# A nanobody against a Dictyostelium PH domain protein

The target is the PH domain-containing protein DDB_G0287875 of Dictyostelium discoideum, and the binder is a nanobody (VHH).

Target sequence: SKGKSGWLLRKRPGRYDKLYSVSKADKYLRLYENEDTDNDPLYELSLENSIIELKQDLHLQLTLGNSERYIFTHESESEIVSWAQELQATMN

Starting nanobody: AVQLQASGGGFVQPGGSLRLSCAASGFTFKSYEMGWFRQAPGKEREFVSDIESSGRNIEYADSVKGRFTISRDNSKNTVYLQMNSLRAEDTATYYCARYDWKDDAFDIWGQGTQVTVSS

The two are predicted to dock like this:
């Protein structure tokens, strides 16, 4: 995988938070407040031993090795499918 | 069986503090966002606070911001609510609940613990 960057919607009770998301070959998914990735990310999520599932209604479920769970979606169907493929390829 | 057991309620004077605990069993606690709600007699249940699985992202109802603190200890399968500067209006039964993202709703509820703030 060559990595991927873009906005994702992170599901929370009653809302979605927009997070600028960056996947790189180091097997981390980093979530930023905005596109200025020189700042520290809000989250650094290790993809090692994680499970990535594309659920019905186009939500991507990421379960980390430590059992923490993150739910993402996107307005574009093709974009969320592309993210699922990217994250799966990064773990392989 | 999936269970949530809330405890720590009691009687306290205005300005006092209480710490509520909610022990979880029967599910992978670390994977779930958790929340606290409250219901006074004759009123609808209202949102108090929620906390994501990692403990990082937290929300509070405006009425409790700055006075209540939600936290979680994933090693003990427990979520907490530290309540400071209590007021008579905080009198209610407090419930903890587990969030189900697919329905965008809290699906499992504890039995609740009573908090009474009176002089």

Residues are numbered sequentially along each chain, without an antibody numbering scheme. The site lies mostly on the target's strands. It includes a basic stretch, where R10, K11, R12 and R15 flank the loop residues P13 and G14, along with Y43, the segment from N66 to I71, and a patch formed by K55, H59 and Q61.

All structures and binding effects described here are computed, and none has been measured. Each candidate is made from the best design so far, called the reference, and compared with it.

## CDR1 beside target S67 and R69

The first candidate, Y32W, enlarges a binder aromatic that rests against target R69. Introducing it is predicted to keep affinity about the same. The tryptophan also lies against R69, while neighboring binder E33 loses its packing with target P13. Either ring seems able to cover the arginine, and Y32 stays.

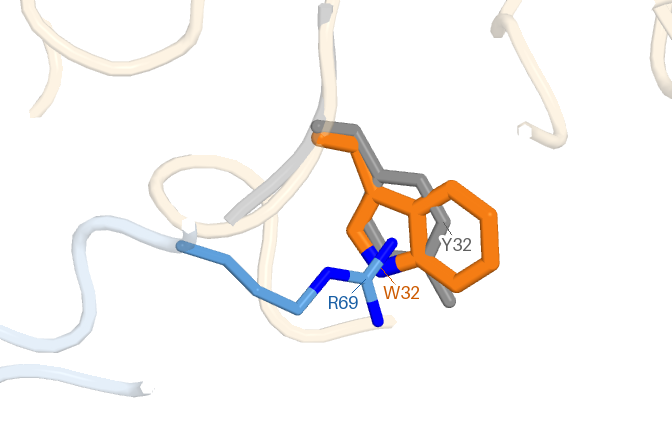
Y32W beside target R69, with the old side chain in gray, the new one in orange and the target in blue. Only one of the repeated predictions is pictured each time, with dashes for its possible hydrogen bonds; the text counts only contacts that most of the models share.

S31A removes the hydroxyl from a binder serine that hydrogen-bonds to the backbone of target S67 and leans on R69. The variant is predicted to bind worse. Alanine only grazes those residues, and a new hydrogen bond from binder R56 to the backbone of target L42 apparently cannot compensate. The hydroxyl probably helps hold CDR1 in place, and S31 is retained.

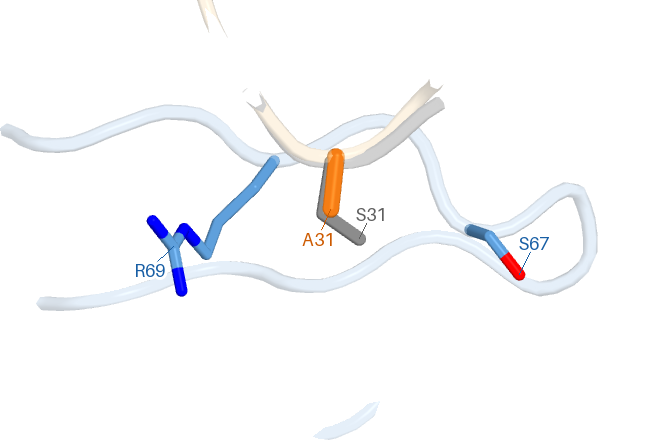
S31A with target S67 and R69.

## CDR2 at target R10 and R12

Binder E52 forms a salt bridge with target R10 and meets Y43 through both packing and a hydrogen bond. E52S replaces it with a short, neutral side chain. On the predictions, I'd call this a loser for binding by a wide margin. The modelled complex has no reliable arrangement from which to read contacts, but losing the charge opposite R10 is a plausible cause.

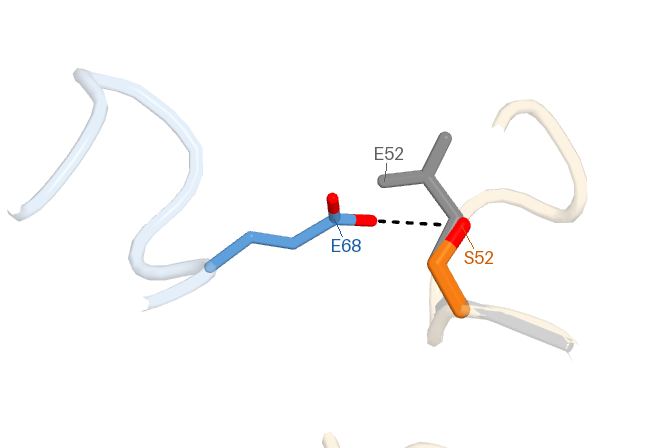
E52S with target E68, the previous binder superposed on the new pose.

E52D keeps the carboxylate that engages target R10 and Y43 but shortens its tether by a methylene. The computed outcome is a more stable complex. Aspartate preserves the salt bridge and hydrogen bond, and now nestles against R10 instead of Y43. Binder S53 gains contact with target E68, while binder E33 loses contact with target P13. The shorter acid may let CDR2 sit more snugly, and this candidate becomes the reference.

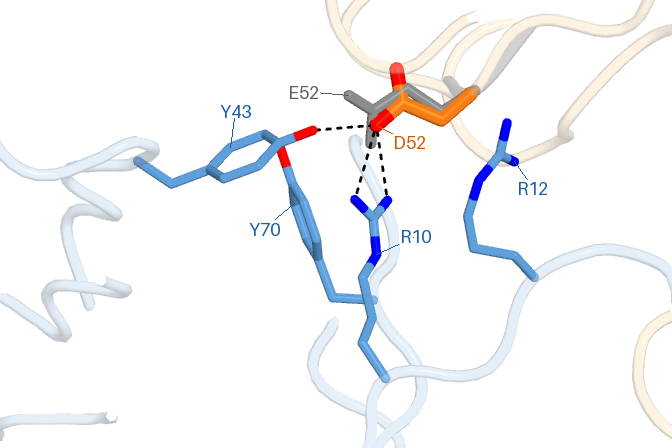
E52D among target R10, R12, Y43 and Y70.

D52H puts an imidazole in place of that aspartate, the partner of target R10 and Y43. Introducing it sharply lowers predicted affinity, and the binder's placement becomes uncertain. Histidine is bulkier and mostly neutral. Together with the serine result, this suggests that hydrogen-bonding ability is insufficient here without a negative charge. D52 stays.

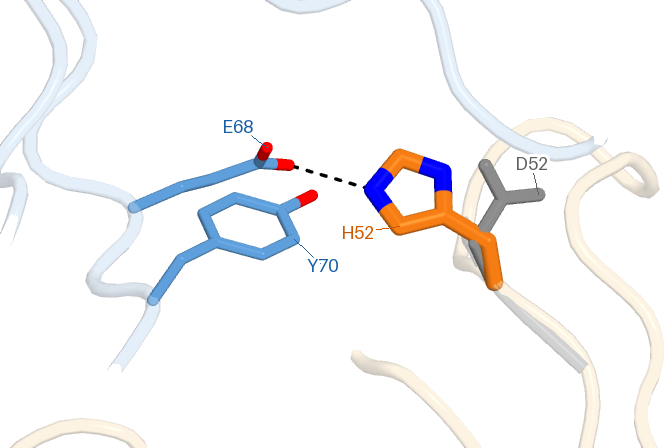
D52H with target E68 and Y70, the previous binder overlaid on the new pose.

D50Y exchanges the binder aspartate paired with target R12 for an aromatic ring. The variant is expected to bind worse. Tyrosine lies against target P13 and hydrogen-bonds to R15, but the salt bridge is gone. Nearby, binder E33 and D52 lose their packing against target R12 and R10, respectively, and binder N57 loses its hydrogen bond to target R15. The ring probably disturbs its neighbors as well as removing a useful charge.

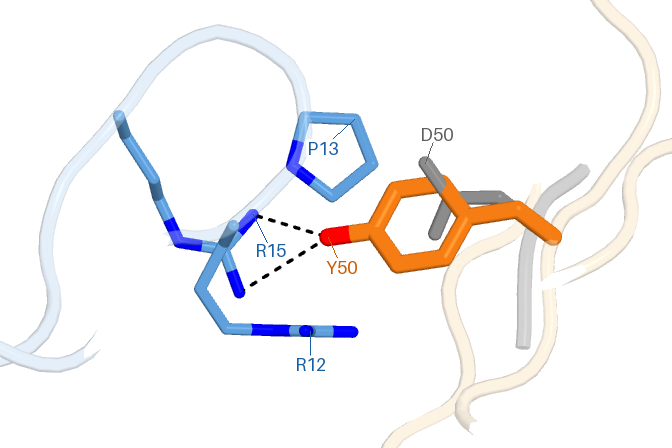
D50Y with target R12, P13 and R15.

## CDR1 and CDR2 across the basic stretch

Y32Q/E33N changes adjacent binder residues. In the reference, Y32 touches target R69, while E33 forms salt bridges with target R10 and R12 and rests against the latter. I'd call the pair a heavy loser for predicted binding. No dependable pose emerges. Loss of the ring, the acid or both could be responsible, and neither mutation is kept.

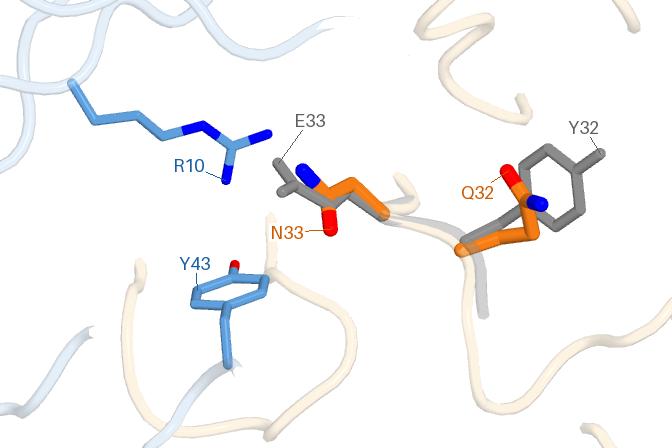
Y32Q/E33N with target R10 and Y43, the previous binder superposed on the new pose.

K30L/D50I places hydrophobic side chains where binder K30 touches target S67 and binder D50 pairs with target R12. The modelled outcome is a less stable complex. L30 contacts target S67 and E68, and both I50 and binder E33 reach target P13. However, the salt bridge from position 50 disappears, as do the packing of binder D52 and S53 and the hydrogen bond from binder N57 to target R15. The resemblance to D50Y points toward the missing acid, although the two mutations are not separated.

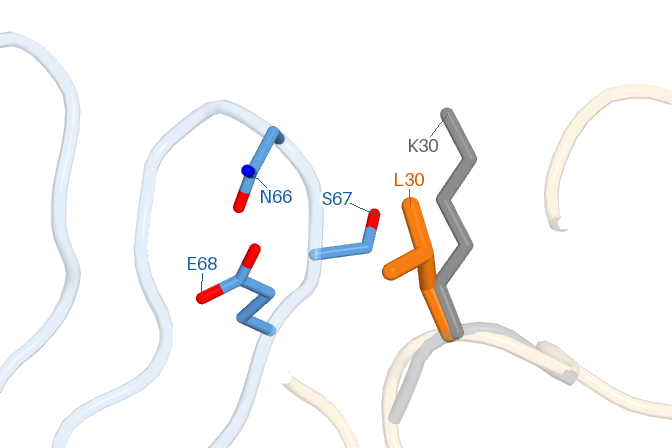
K30L beside target N66, S67 and E68.

E33Q/N57D moves a negative charge from CDR1 to CDR2. Binder E33 pairs with target R10 and R12, while binder N57 hydrogen-bonds to target R12 and R15 and lies against R12. Introducing both mutations slightly raises predicted affinity. Q33 hydrogen-bonds to target R12 and the backbone of K11, D57 takes over the salt bridges to R10 and R12, and binder D50 gains contact with target P13. D57 also sits near target D17, whose like charge may limit the benefit. The credit belongs to the pair, which joins D52 in the reference.

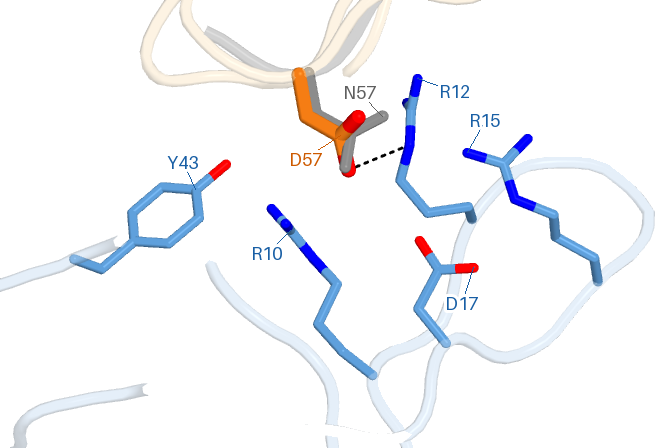
N57D among target R10, R12, R15, D17 and Y43.

## CDR2 and CDR3 around the target's P13 loop

D50S/D57N neutralizes two binder acids: D50, which contacts target R12 and P13, and D57, which bridges target R10 and R12. The variant is predicted to bind far worse, and its orientation on the target cannot be assigned with confidence. With binder position 33 already neutral, R12 probably lacks an adequate countercharge. The reference is unchanged.

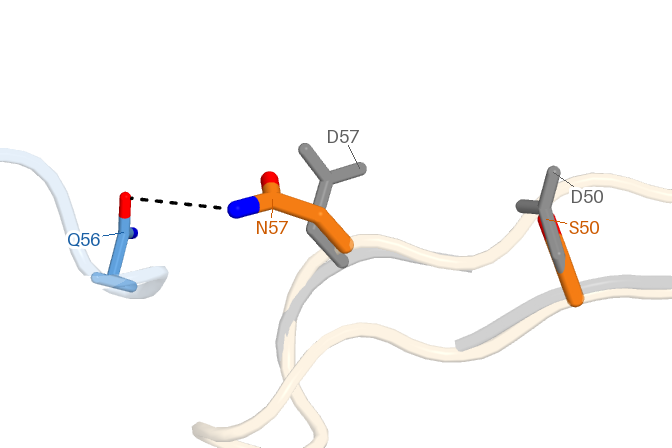
D50S/D57N with target Q56, the previous binder overlaid on the new pose.

D57N/F106E removes the same acid from target R10 and R12 and puts another in CDR3, where binder F106 rests on target P13. I'd call this a substantial loser for computed binding. The nanobody adopts a different pose, in which N57 touches target Y43 and hydrogen-bonds to the backbone of E44, while E106 finds no lasting partner. Glutamate is a poor match for a proline ring, so lost packing and lost salt bridges may both contribute.

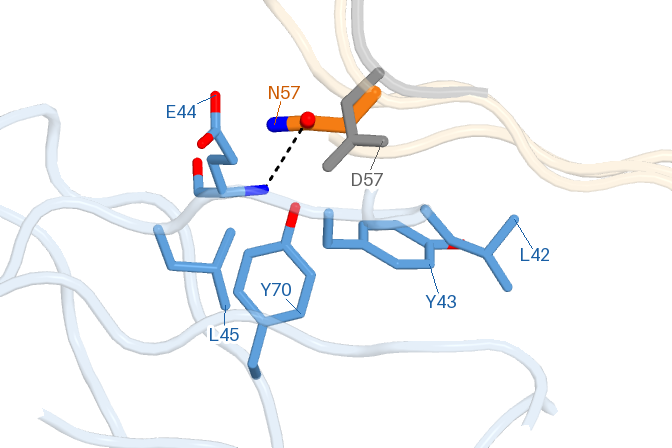
D57N with target L42, Y43, E44, L45 and Y70, the previous binder superposed on the new pose.

D57N/E59Q converts two binder acids to amides, one paired with target R10 and R12 and the other with R15. The predicted outcome is a greatly destabilized complex, with no trustworthy geometry. Because amides are close in shape to their parent acids, charge is the likelier explanation, though each mutation's share is unknown.

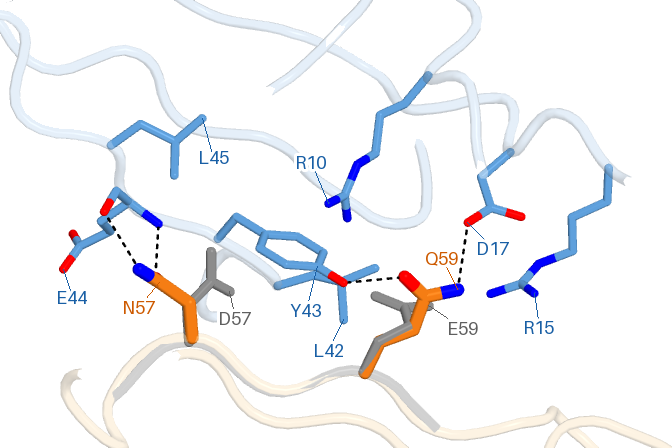
D57N/E59Q with target R10, R15, D17 and L42 to L45, the previous binder overlaid on the new pose.

D57N/D104E combines the amide at position 57 with a longer acid in CDR3. Binder D104 lies against target K11, forms a salt bridge with it and hydrogen-bonds to the backbone of G14. Introducing the pair greatly lowers expected affinity and leaves the pose unresolved. The extra methylene may spoil a close fit, but D57N is also suspect, since every candidate carrying it fares far worse. It is never tested alone, and the reference keeps both aspartates.

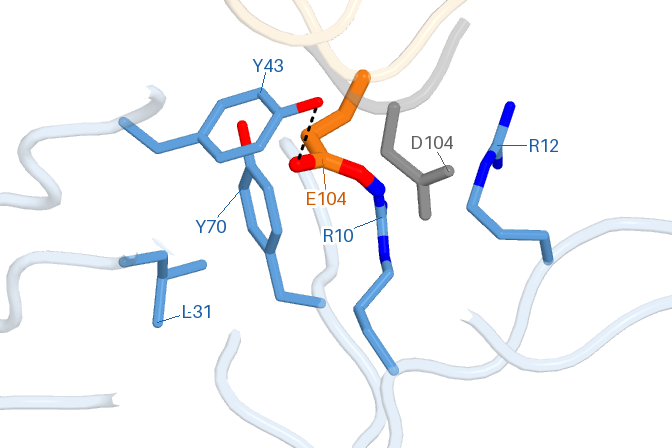
D104E with target R10, R12, L31, Y43 and Y70, the previous binder superposed on the new pose.

## CDR1 at target N66 and S67

K30N replaces the binder lysine touching target S67 with a shorter, neutral amide. The variant is predicted to bind slightly better. N30 keeps that contact and hydrogen-bonds to the backbone of target N66, while binder S31 gains a main-chain hydrogen bond with the backbone of target S67. These bonds probably steady CDR1, and shedding a positive charge near a basic surface may also help. The mutation is kept.

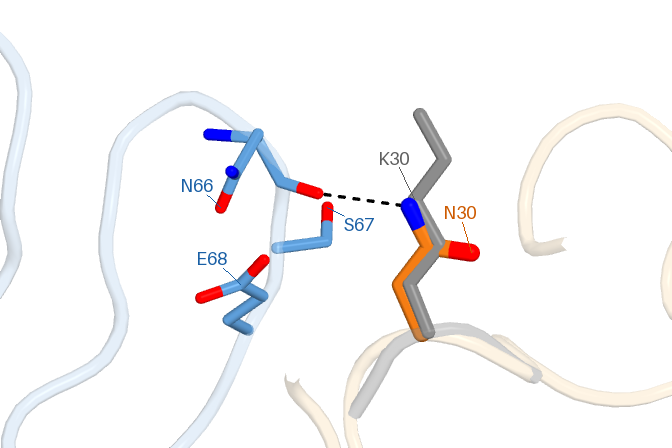
K30N beside target N66, S67 and E68.

## The interface as a whole

The best design carries K30N/E33Q/E52D/N57D. It is predicted to bind far better than the starting nanobody, and its interface is modelled with confidence.

Final nanobody: AVQLQASGGGFVQPGGSLRLSCAASGFTFNSYQMGWFRQAPGKEREFVSDIDSSGRDIEYADSVKGRFTISRDNSKNTVYLQMNSLRAEDTATYYCARYDWKDDAFDIWGQGTQVTVSS

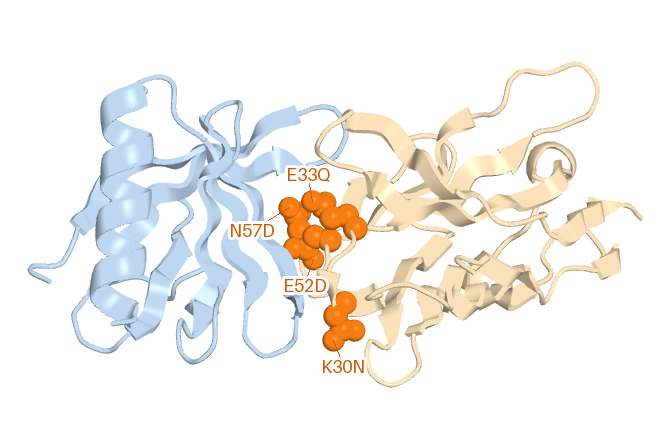
The final complex, with the target in pale blue, the binder in pale orange and the side chains that differ from the start as orange spheres.

The predictions favor acids placed opposite the target's basic stretch: binder D50 at R12, D52 at R10, D57 among R10, R12 and R15, E59 at R15, and D104 at K11. At position 52, aspartate is preferred to glutamate. Neutral Q33 works alongside D57, whereas every candidate with neither position acidic fares far worse, though each also carries another mutation.

Around this core, the models favor small polar side chains at binder positions 30 and 31 that bond to the target's backbone, and they accept tyrosine or tryptophan at 32. Binder Y99 and F106 cover target P13, and binder W101 lies against target K55, H59 and I71, although none of these three rings is tested individually. The predictions argue against neutralizing the CDR2 acids, trading D50 for hydrophobic bulk, or removing the hydroxyl of S31.